Q: The target is a pentapeptide repeat-containing protein from Gloeomargarita lithophora.

Target sequence: MAWWGRLLGLGLAVWLFCLAPAGAEDFNKRSLIGMNFAGQDLTDASFVKAVLRQTNFQGTDLRGVSFFGANLDQANLAGANLTGATLDTALMTHTNLTNAILTSAYAYLTNFSGADITGADFTDVGLRRDAQLLLCERARGVNPVTGVATRESLGCRS

Starting binder sequence: RRRRAGMTKEEAREEFRELIREYGPINSESFRAIHREVKDEYFDDDTEDIYAEFLEVLDEAAE

A: Every structure and binding outcome discussed here is a computational prediction, not a measurement.

Q: The first trial changes the binder's isoleucine 26 to leucine, serine 28 to asparagine and alanine 52 to aspartate. What happens?

A: The predicted effect is positive, and this becomes the reference. The starting binder has no reliable placement, but now Asn28, in helix 2, hydrogen-bonds to the backbone of target Ala45 and Ser66 and rests against Gly64 and Val65. Asp52, in helix 3, forms a salt bridge with target Arg128. These may anchor the helices, while the loop residue Leu26 makes no lasting contact.

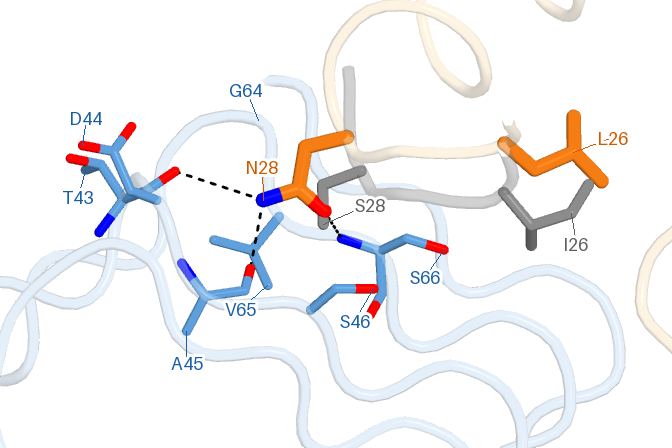
Serine 28 to asparagine and isoleucine 26 to leucine near target Ala45 and Ser66, with old side chains gray, new ones orange and target residues blue. These views use one predicted model apiece and draw its polar contacts as dashes; the text follows the consensus of the predictions, so the two can differ.

Q: What about asparagine 28 to glutamine, glutamate 48 to glutamine and glutamate 63 to isoleucine?

A: They are predicted to weaken binding greatly, leaving no dependable pose. Glutamine may be too long for Asn28's backbone bonds, and the other substitutions remove the charges pairing Glu48 with target Arg128 and Glu63 with target Lys49. Any could be responsible.

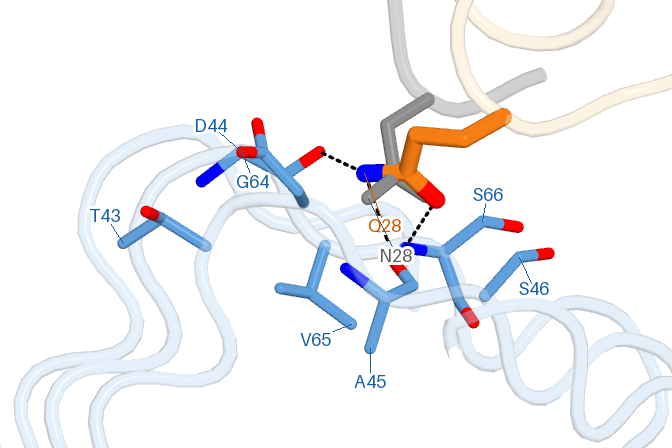
Asparagine 28 to glutamine beside target Ala45, Gly64, Val65 and Ser66.

Q: And threonine 47 to asparagine with aspartate 59 to serine?

A: The pair is predicted to be neutral, so the reference stays. Loop position 47 has no consistent target contact either way. In helix 3, Ser59 replaces a salt bridge to target Lys49 with a hydrogen bond, keeping the backbone bond to that lysine and the packing on Phe68. A charge seems unnecessary here.

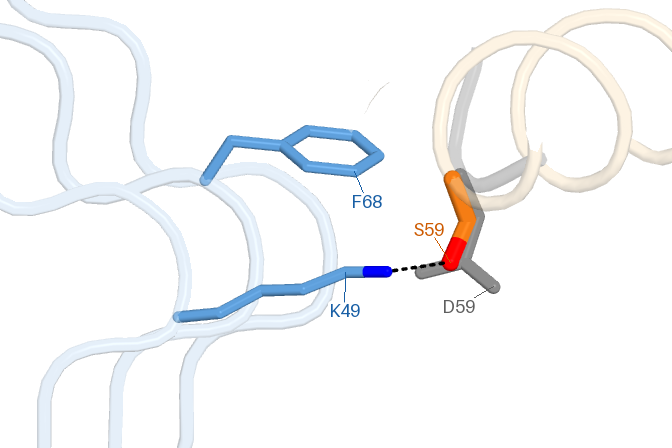
Aspartate 59 to serine beside target Lys49 and Phe68.

Q: How do glutamate 14 to lysine, lysine 39 to leucine, aspartate 59 to serine and glutamate 63 to aspartate fare?

A: They are predicted to boost binding and are carried forward. Lys39, in helix 2, lay against target Tyr106; Leu39 also reaches Tyr108, plausibly a better nonpolar match for these rings. Ser59 behaves as before, Asp63 keeps the links to target Lys29 and Lys49, and position 14, in helix 1, stays off the interface. Binder His35 and Phe43 lose their packing on target Thr86 and Tyr108, respectively. No substitution can be credited alone.

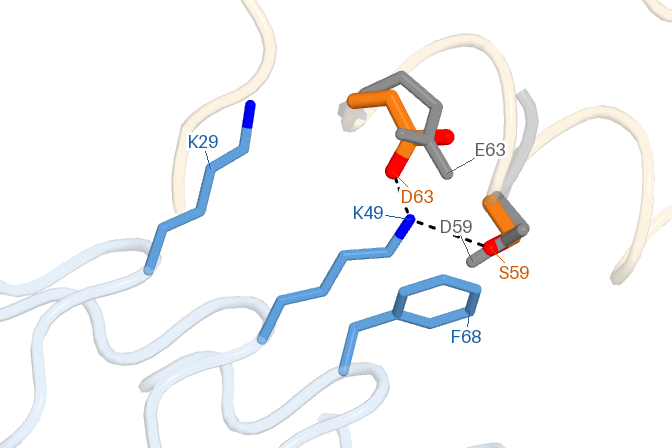
Aspartate 59 to serine and glutamate 63 to aspartate near target Lys29, Lys49 and Phe68.

Q: What comes of histidine 35 to valine and alanine 62 to leucine?

A: The predicted effect is strongly negative, with the binder's placement now uncertain. His35, in helix 2, hydrogen-bonded to target Asp88 and leaned on Tyr106, and valine's side chain cannot make that bond. Ala62, in helix 3, bonded to target Lys29 through its backbone, which leucine could also do. The contacts do not settle the cause.

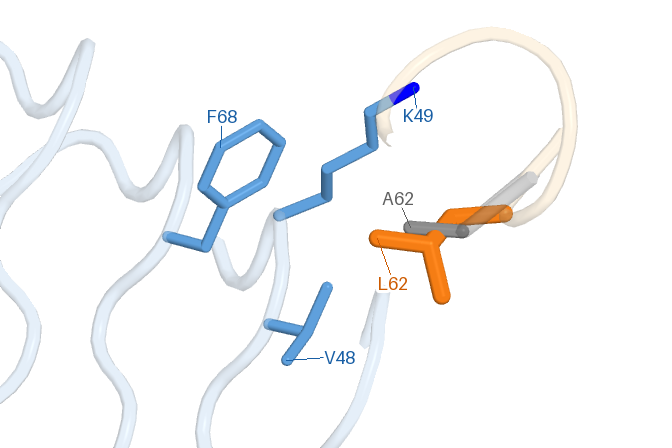
Alanine 62 to leucine near target Val48, Lys49 and Phe68.

Q: Suppose phenylalanine 31 goes to lysine, leucine 55 to phenylalanine and aspartate 63 to tryptophan?

A: This is predicted to be highly deleterious, and no clear pose emerges. Lysine brings a charge to where helix 2's Phe31 met target Val48, Ser66 and Phe68. A rigid ring may not fit where helix 3's Leu55 nestled among target Asp88, Thr89, Tyr108 and Leu109. Tryptophan also forfeits the salt bridge to target Lys49.

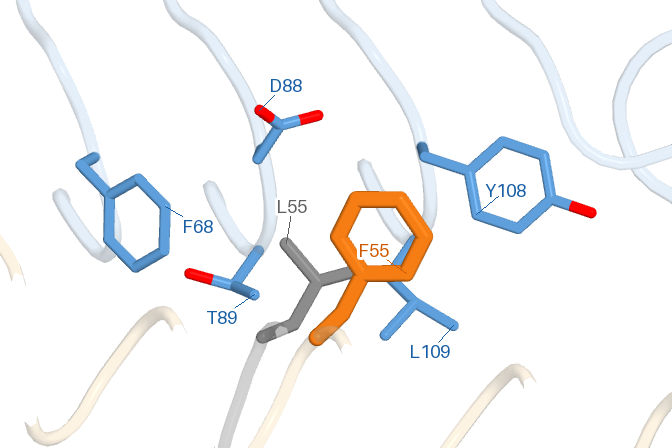
Leucine 55 to phenylalanine among target Asp88, Thr89, Tyr108 and Leu109.

Q: What about phenylalanine 31 to methionine, histidine 35 to arginine and leucine 39 to lysine?

A: Binding is predicted to diminish sharply, again without a trustworthy pose. Methionine replaces the ring against target Val48 and Phe68. Arginine could in principle pair with target Asp88, but is much longer than histidine. Lys39 gives up leucine's nonpolar fit on the target tyrosines, though an earlier reference accommodated it. The blame cannot be divided.

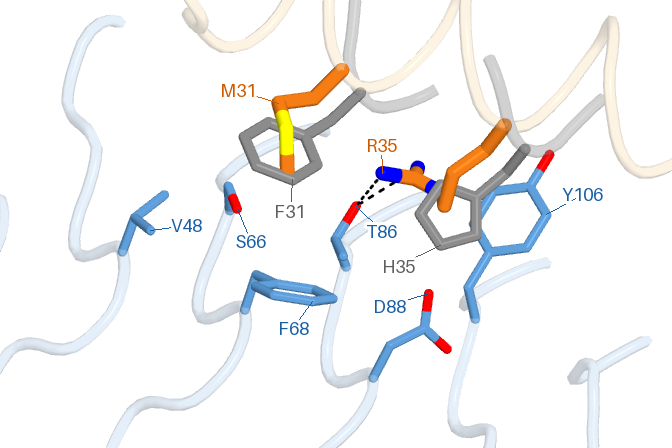
Histidine 35 to arginine and phenylalanine 31 to methionine near target Val48, Phe68, Asp88 and Tyr106.

Q: What if asparagine 28 returns to serine and aspartate 52 to alanine?

A: The reversal is predicted to weaken binding, and the pose becomes unreliable. Serine may be too short for the bonds to the target backbone at Ala45 and Ser66, and alanine cannot pair with Arg128. Leu26 is still present, suggesting that Asn28, Asp52 or both mattered in the first trial.

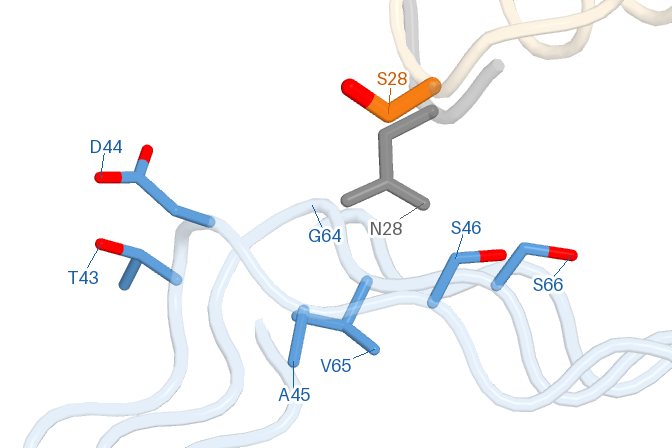
Asparagine 28 to serine, overlaid on the reference pose, near target Ala45 and Ser66.

Q: And phenylalanine 43 to glycine with alanine 62 to leucine?

A: These are predicted to be beneficial and give a new reference. Leu62 keeps the backbone bond to target Lys29 and adds nonpolar packing on Val48 and Phe68. Position 43, in helix 2, has no stable contact before or after. Elsewhere, binder Phe31 gains target Thr86, Asp52 gains Leu109, and Arg32 trades Gly64 for Tyr106, suggesting a small shift. Leucine 62 is evidently acceptable in this setting.

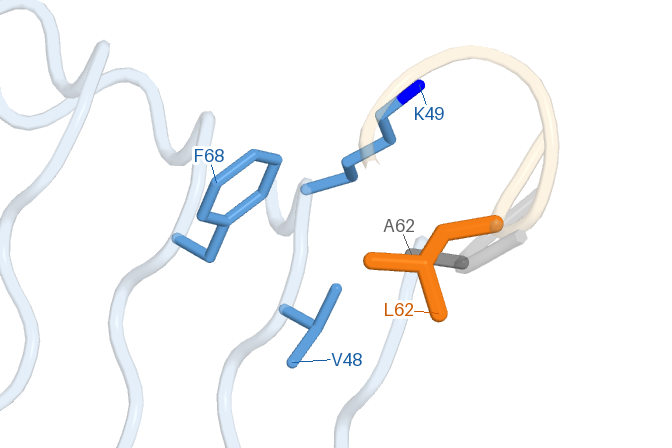
Alanine 62 to leucine beside target Val48, Lys49 and Phe68.

Q: How about asparagine 28 to methionine, phenylalanine 31 to leucine, arginine 32 to glutamine and leucine 62 to tyrosine?

A: The set is predicted to diminish binding severely, and the binder has no settled position. Methionine cannot reproduce Asn28's hydrogen bonds. Glutamine may fall short where helix 2's Arg32 bonded to the backbone of target Gly84 and lay on Tyr106. Positions 31 and 62 both change shape against target Val48 and Phe68, so several explanations remain.

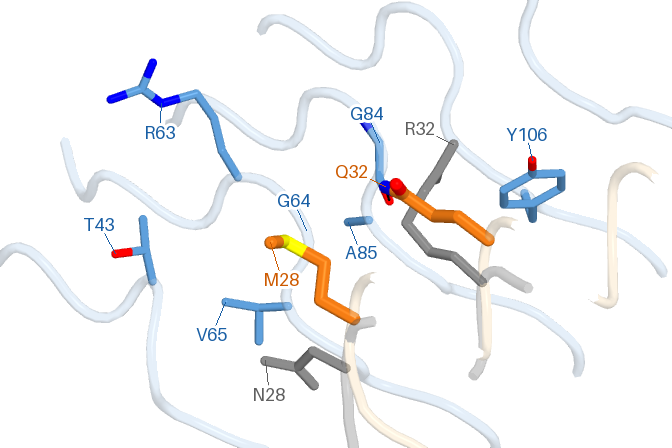
Asparagine 28 to methionine and arginine 32 to glutamine near target Gly64, Val65, Gly84 and Tyr106.

Q: What do phenylalanine 31 to isoleucine and histidine 35 to valine do?

A: They are predicted to strengthen binding and join the reference. Ile31 only grazes target Val48, Ser66 and Thr86, and leaves Phe68. Val35 keeps target Tyr106 but loses Thr86 and the bond to Asp88, while binder Arg36 gains Tyr106. The thinner contacts do not explain the gain, though smaller side chains might let helix 2 sit better. Val35 and Leu62, predicted to be deleterious together earlier, now coexist, so their surroundings appear to matter.

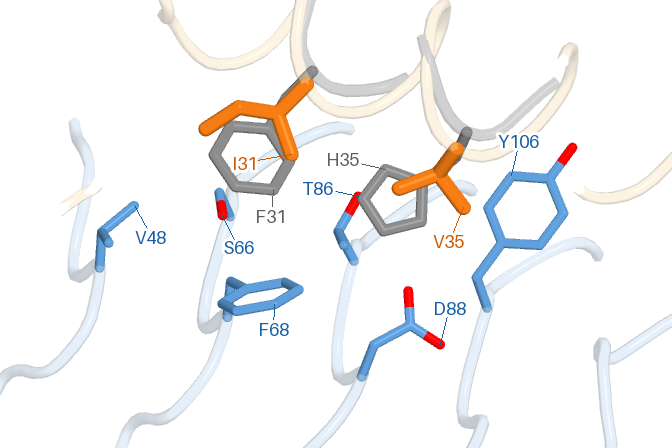
Phenylalanine 31 to isoleucine and histidine 35 to valine near target Val48, Ser66, Thr86 and Tyr106.

Q: And isoleucine 31 to leucine with isoleucine 34 to leucine?

A: The predicted effect is positive, and both are kept. Leu31 brushes target Val48 and Ser66, with Phe68 in place of Thr86. Position 34, also in helix 2, has no persistent target contact. Contacts say little here; leucine's greater preference for helices may help.

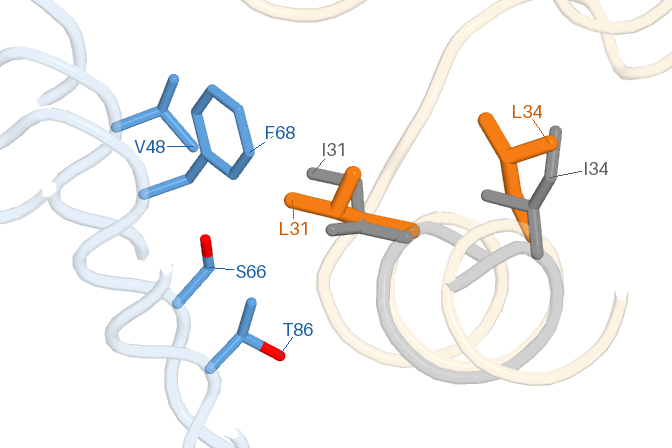
Isoleucine 31 to leucine and isoleucine 34 to leucine, with target Val48, Ser66, Phe68 and Thr86.

Q: What follows from glutamate 48 to asparagine and serine 59 to aspartate?

A: They are predicted to be strongly deleterious, with no convincing pose. Glu48, in helix 3, lay against target Arg128, and asparagine is shorter and uncharged. Ser59 bonded to target Lys49, but aspartate did so too in earlier designs. That casts suspicion on position 48 without isolating it.

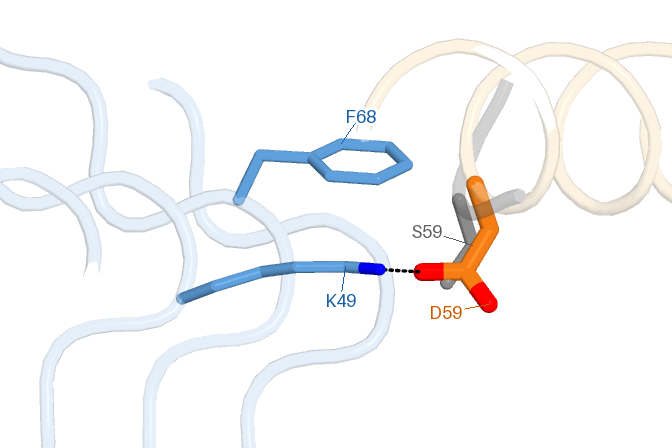
Serine 59 to aspartate beside target Lys49 and Phe68.

Q: What about leucine 31 to tyrosine and arginine 32 to tryptophan?

A: Predicted binding weakens greatly, and the placement is again uncertain. Tryptophan is unlikely to mimic Arg32, which by now bonds to the backbone of both target Gly84 and Ser104. Tyrosine adds bulk and a hydroxyl near target Val48 and Phe68. Phenylalanine once fit there, so a ring alone may not be the problem.

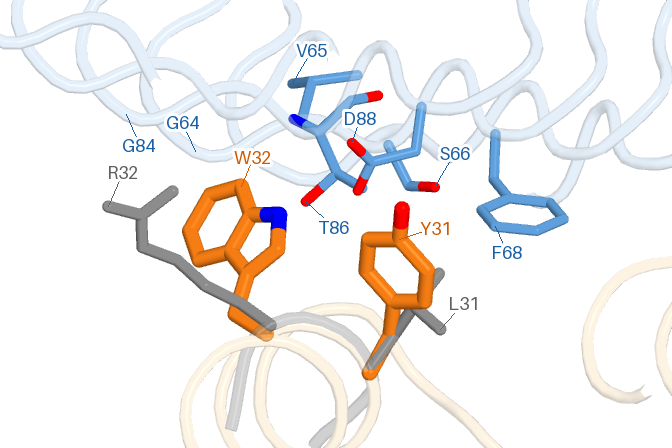
Arginine 32 to tryptophan and leucine 31 to tyrosine, overlaid on the reference pose, near target Ser66, Phe68 and Gly84.

Q: How do aspartate 52 to glutamate and leucine 62 to isoleucine fare?

A: The predicted effect is strongly negative. Yet Glu52 retains target Arg128 and Leu109 and adds Tyr108, while Ile62 retains Val48 and Phe68 and adds Lys49 and a backbone bond to Lys29. The contacts do not account for the loss. Glutamate's extra flexibility or isoleucine's branching near the backbone might be costly.

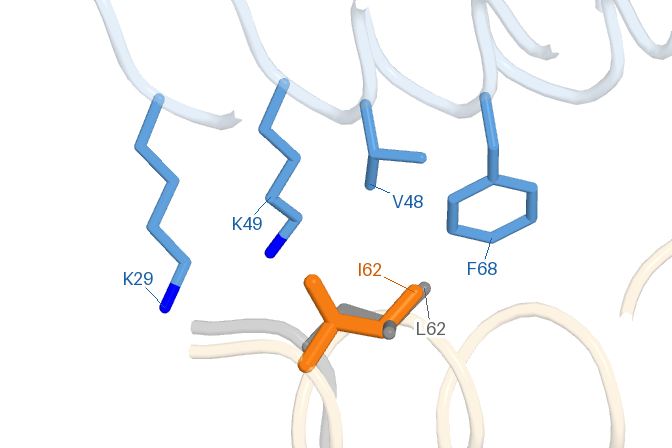
Leucine 62 to isoleucine among target Lys29, Val48, Lys49 and Phe68.

Q: And leucine 39 to phenylalanine with aspartate 63 to glutamine?

A: This pair is predicted to diminish binding. Phe39 stays on target Tyr106 and Tyr108 and also reaches Gly126. Gln63, at the binder's tip, keeps its backbone bond to target Lys29 but loses the salt bridge to Lys49. The missing charge is a plausible cause, though the larger ring could contribute.

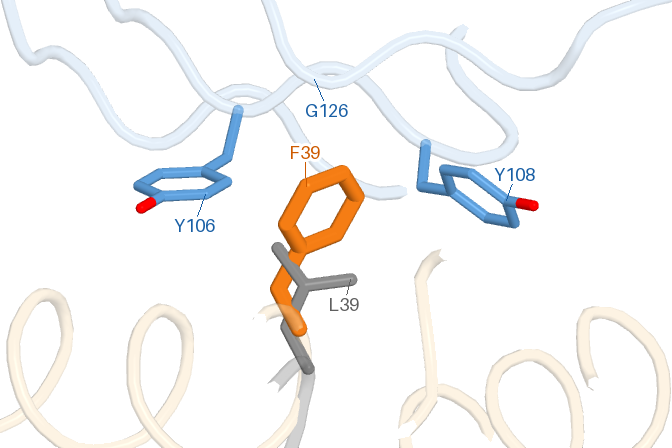
Leucine 39 to phenylalanine beside target Tyr106, Tyr108 and Gly126.

Q: Which design is best overall?

A: The reference from the twelfth trial, which introduced Leu31 and Leu34. It is predicted to bind far better than the start, with a confidently modelled interface.

Its sequence: RRRRAGMTKEEARKEFRELIREYGPLNNESLRALVREVLDEYGDDDTEDIYDEFLEVLSEALD

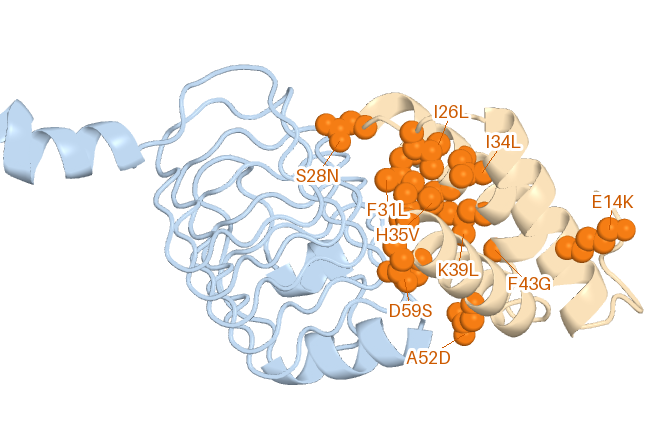
The whole final complex, with the target pale blue, the binder pale orange and side chains that differ from the start as orange spheres.

Q: What does this target want from a binder?

A: The predictions favor helices 2 and 3 lying across the target's loops, with polar anchors around moderately sized nonpolar side chains. Binder Asn28 and Arg32 supply hydrogen bonds to the target backbone, at Ala45 and Ser66 and at Gly84 and Ser104, respectively. Acidic residues suit the target's positive charges: Glu48 and Asp52 by Arg128, and aspartate or glutamate at 63 by Lys49, where neutral Ser59 also serves.

For packing, they favor binder Val35, Arg36 and Leu39 on target Tyr106; Leu39, Tyr51 and Leu55 on Tyr108; and Leu58 and Leu62 on Phe68, with Leu31 in light contact nearby.

They disfavor designs that replace Asn28 or Arg32, remove the acids at 48, 52 or 63, or put aromatic rings in place of the interface leucines. Because substitutions came in groups, each warning is an inference, and extra contacts alone do not ensure stronger predicted binding.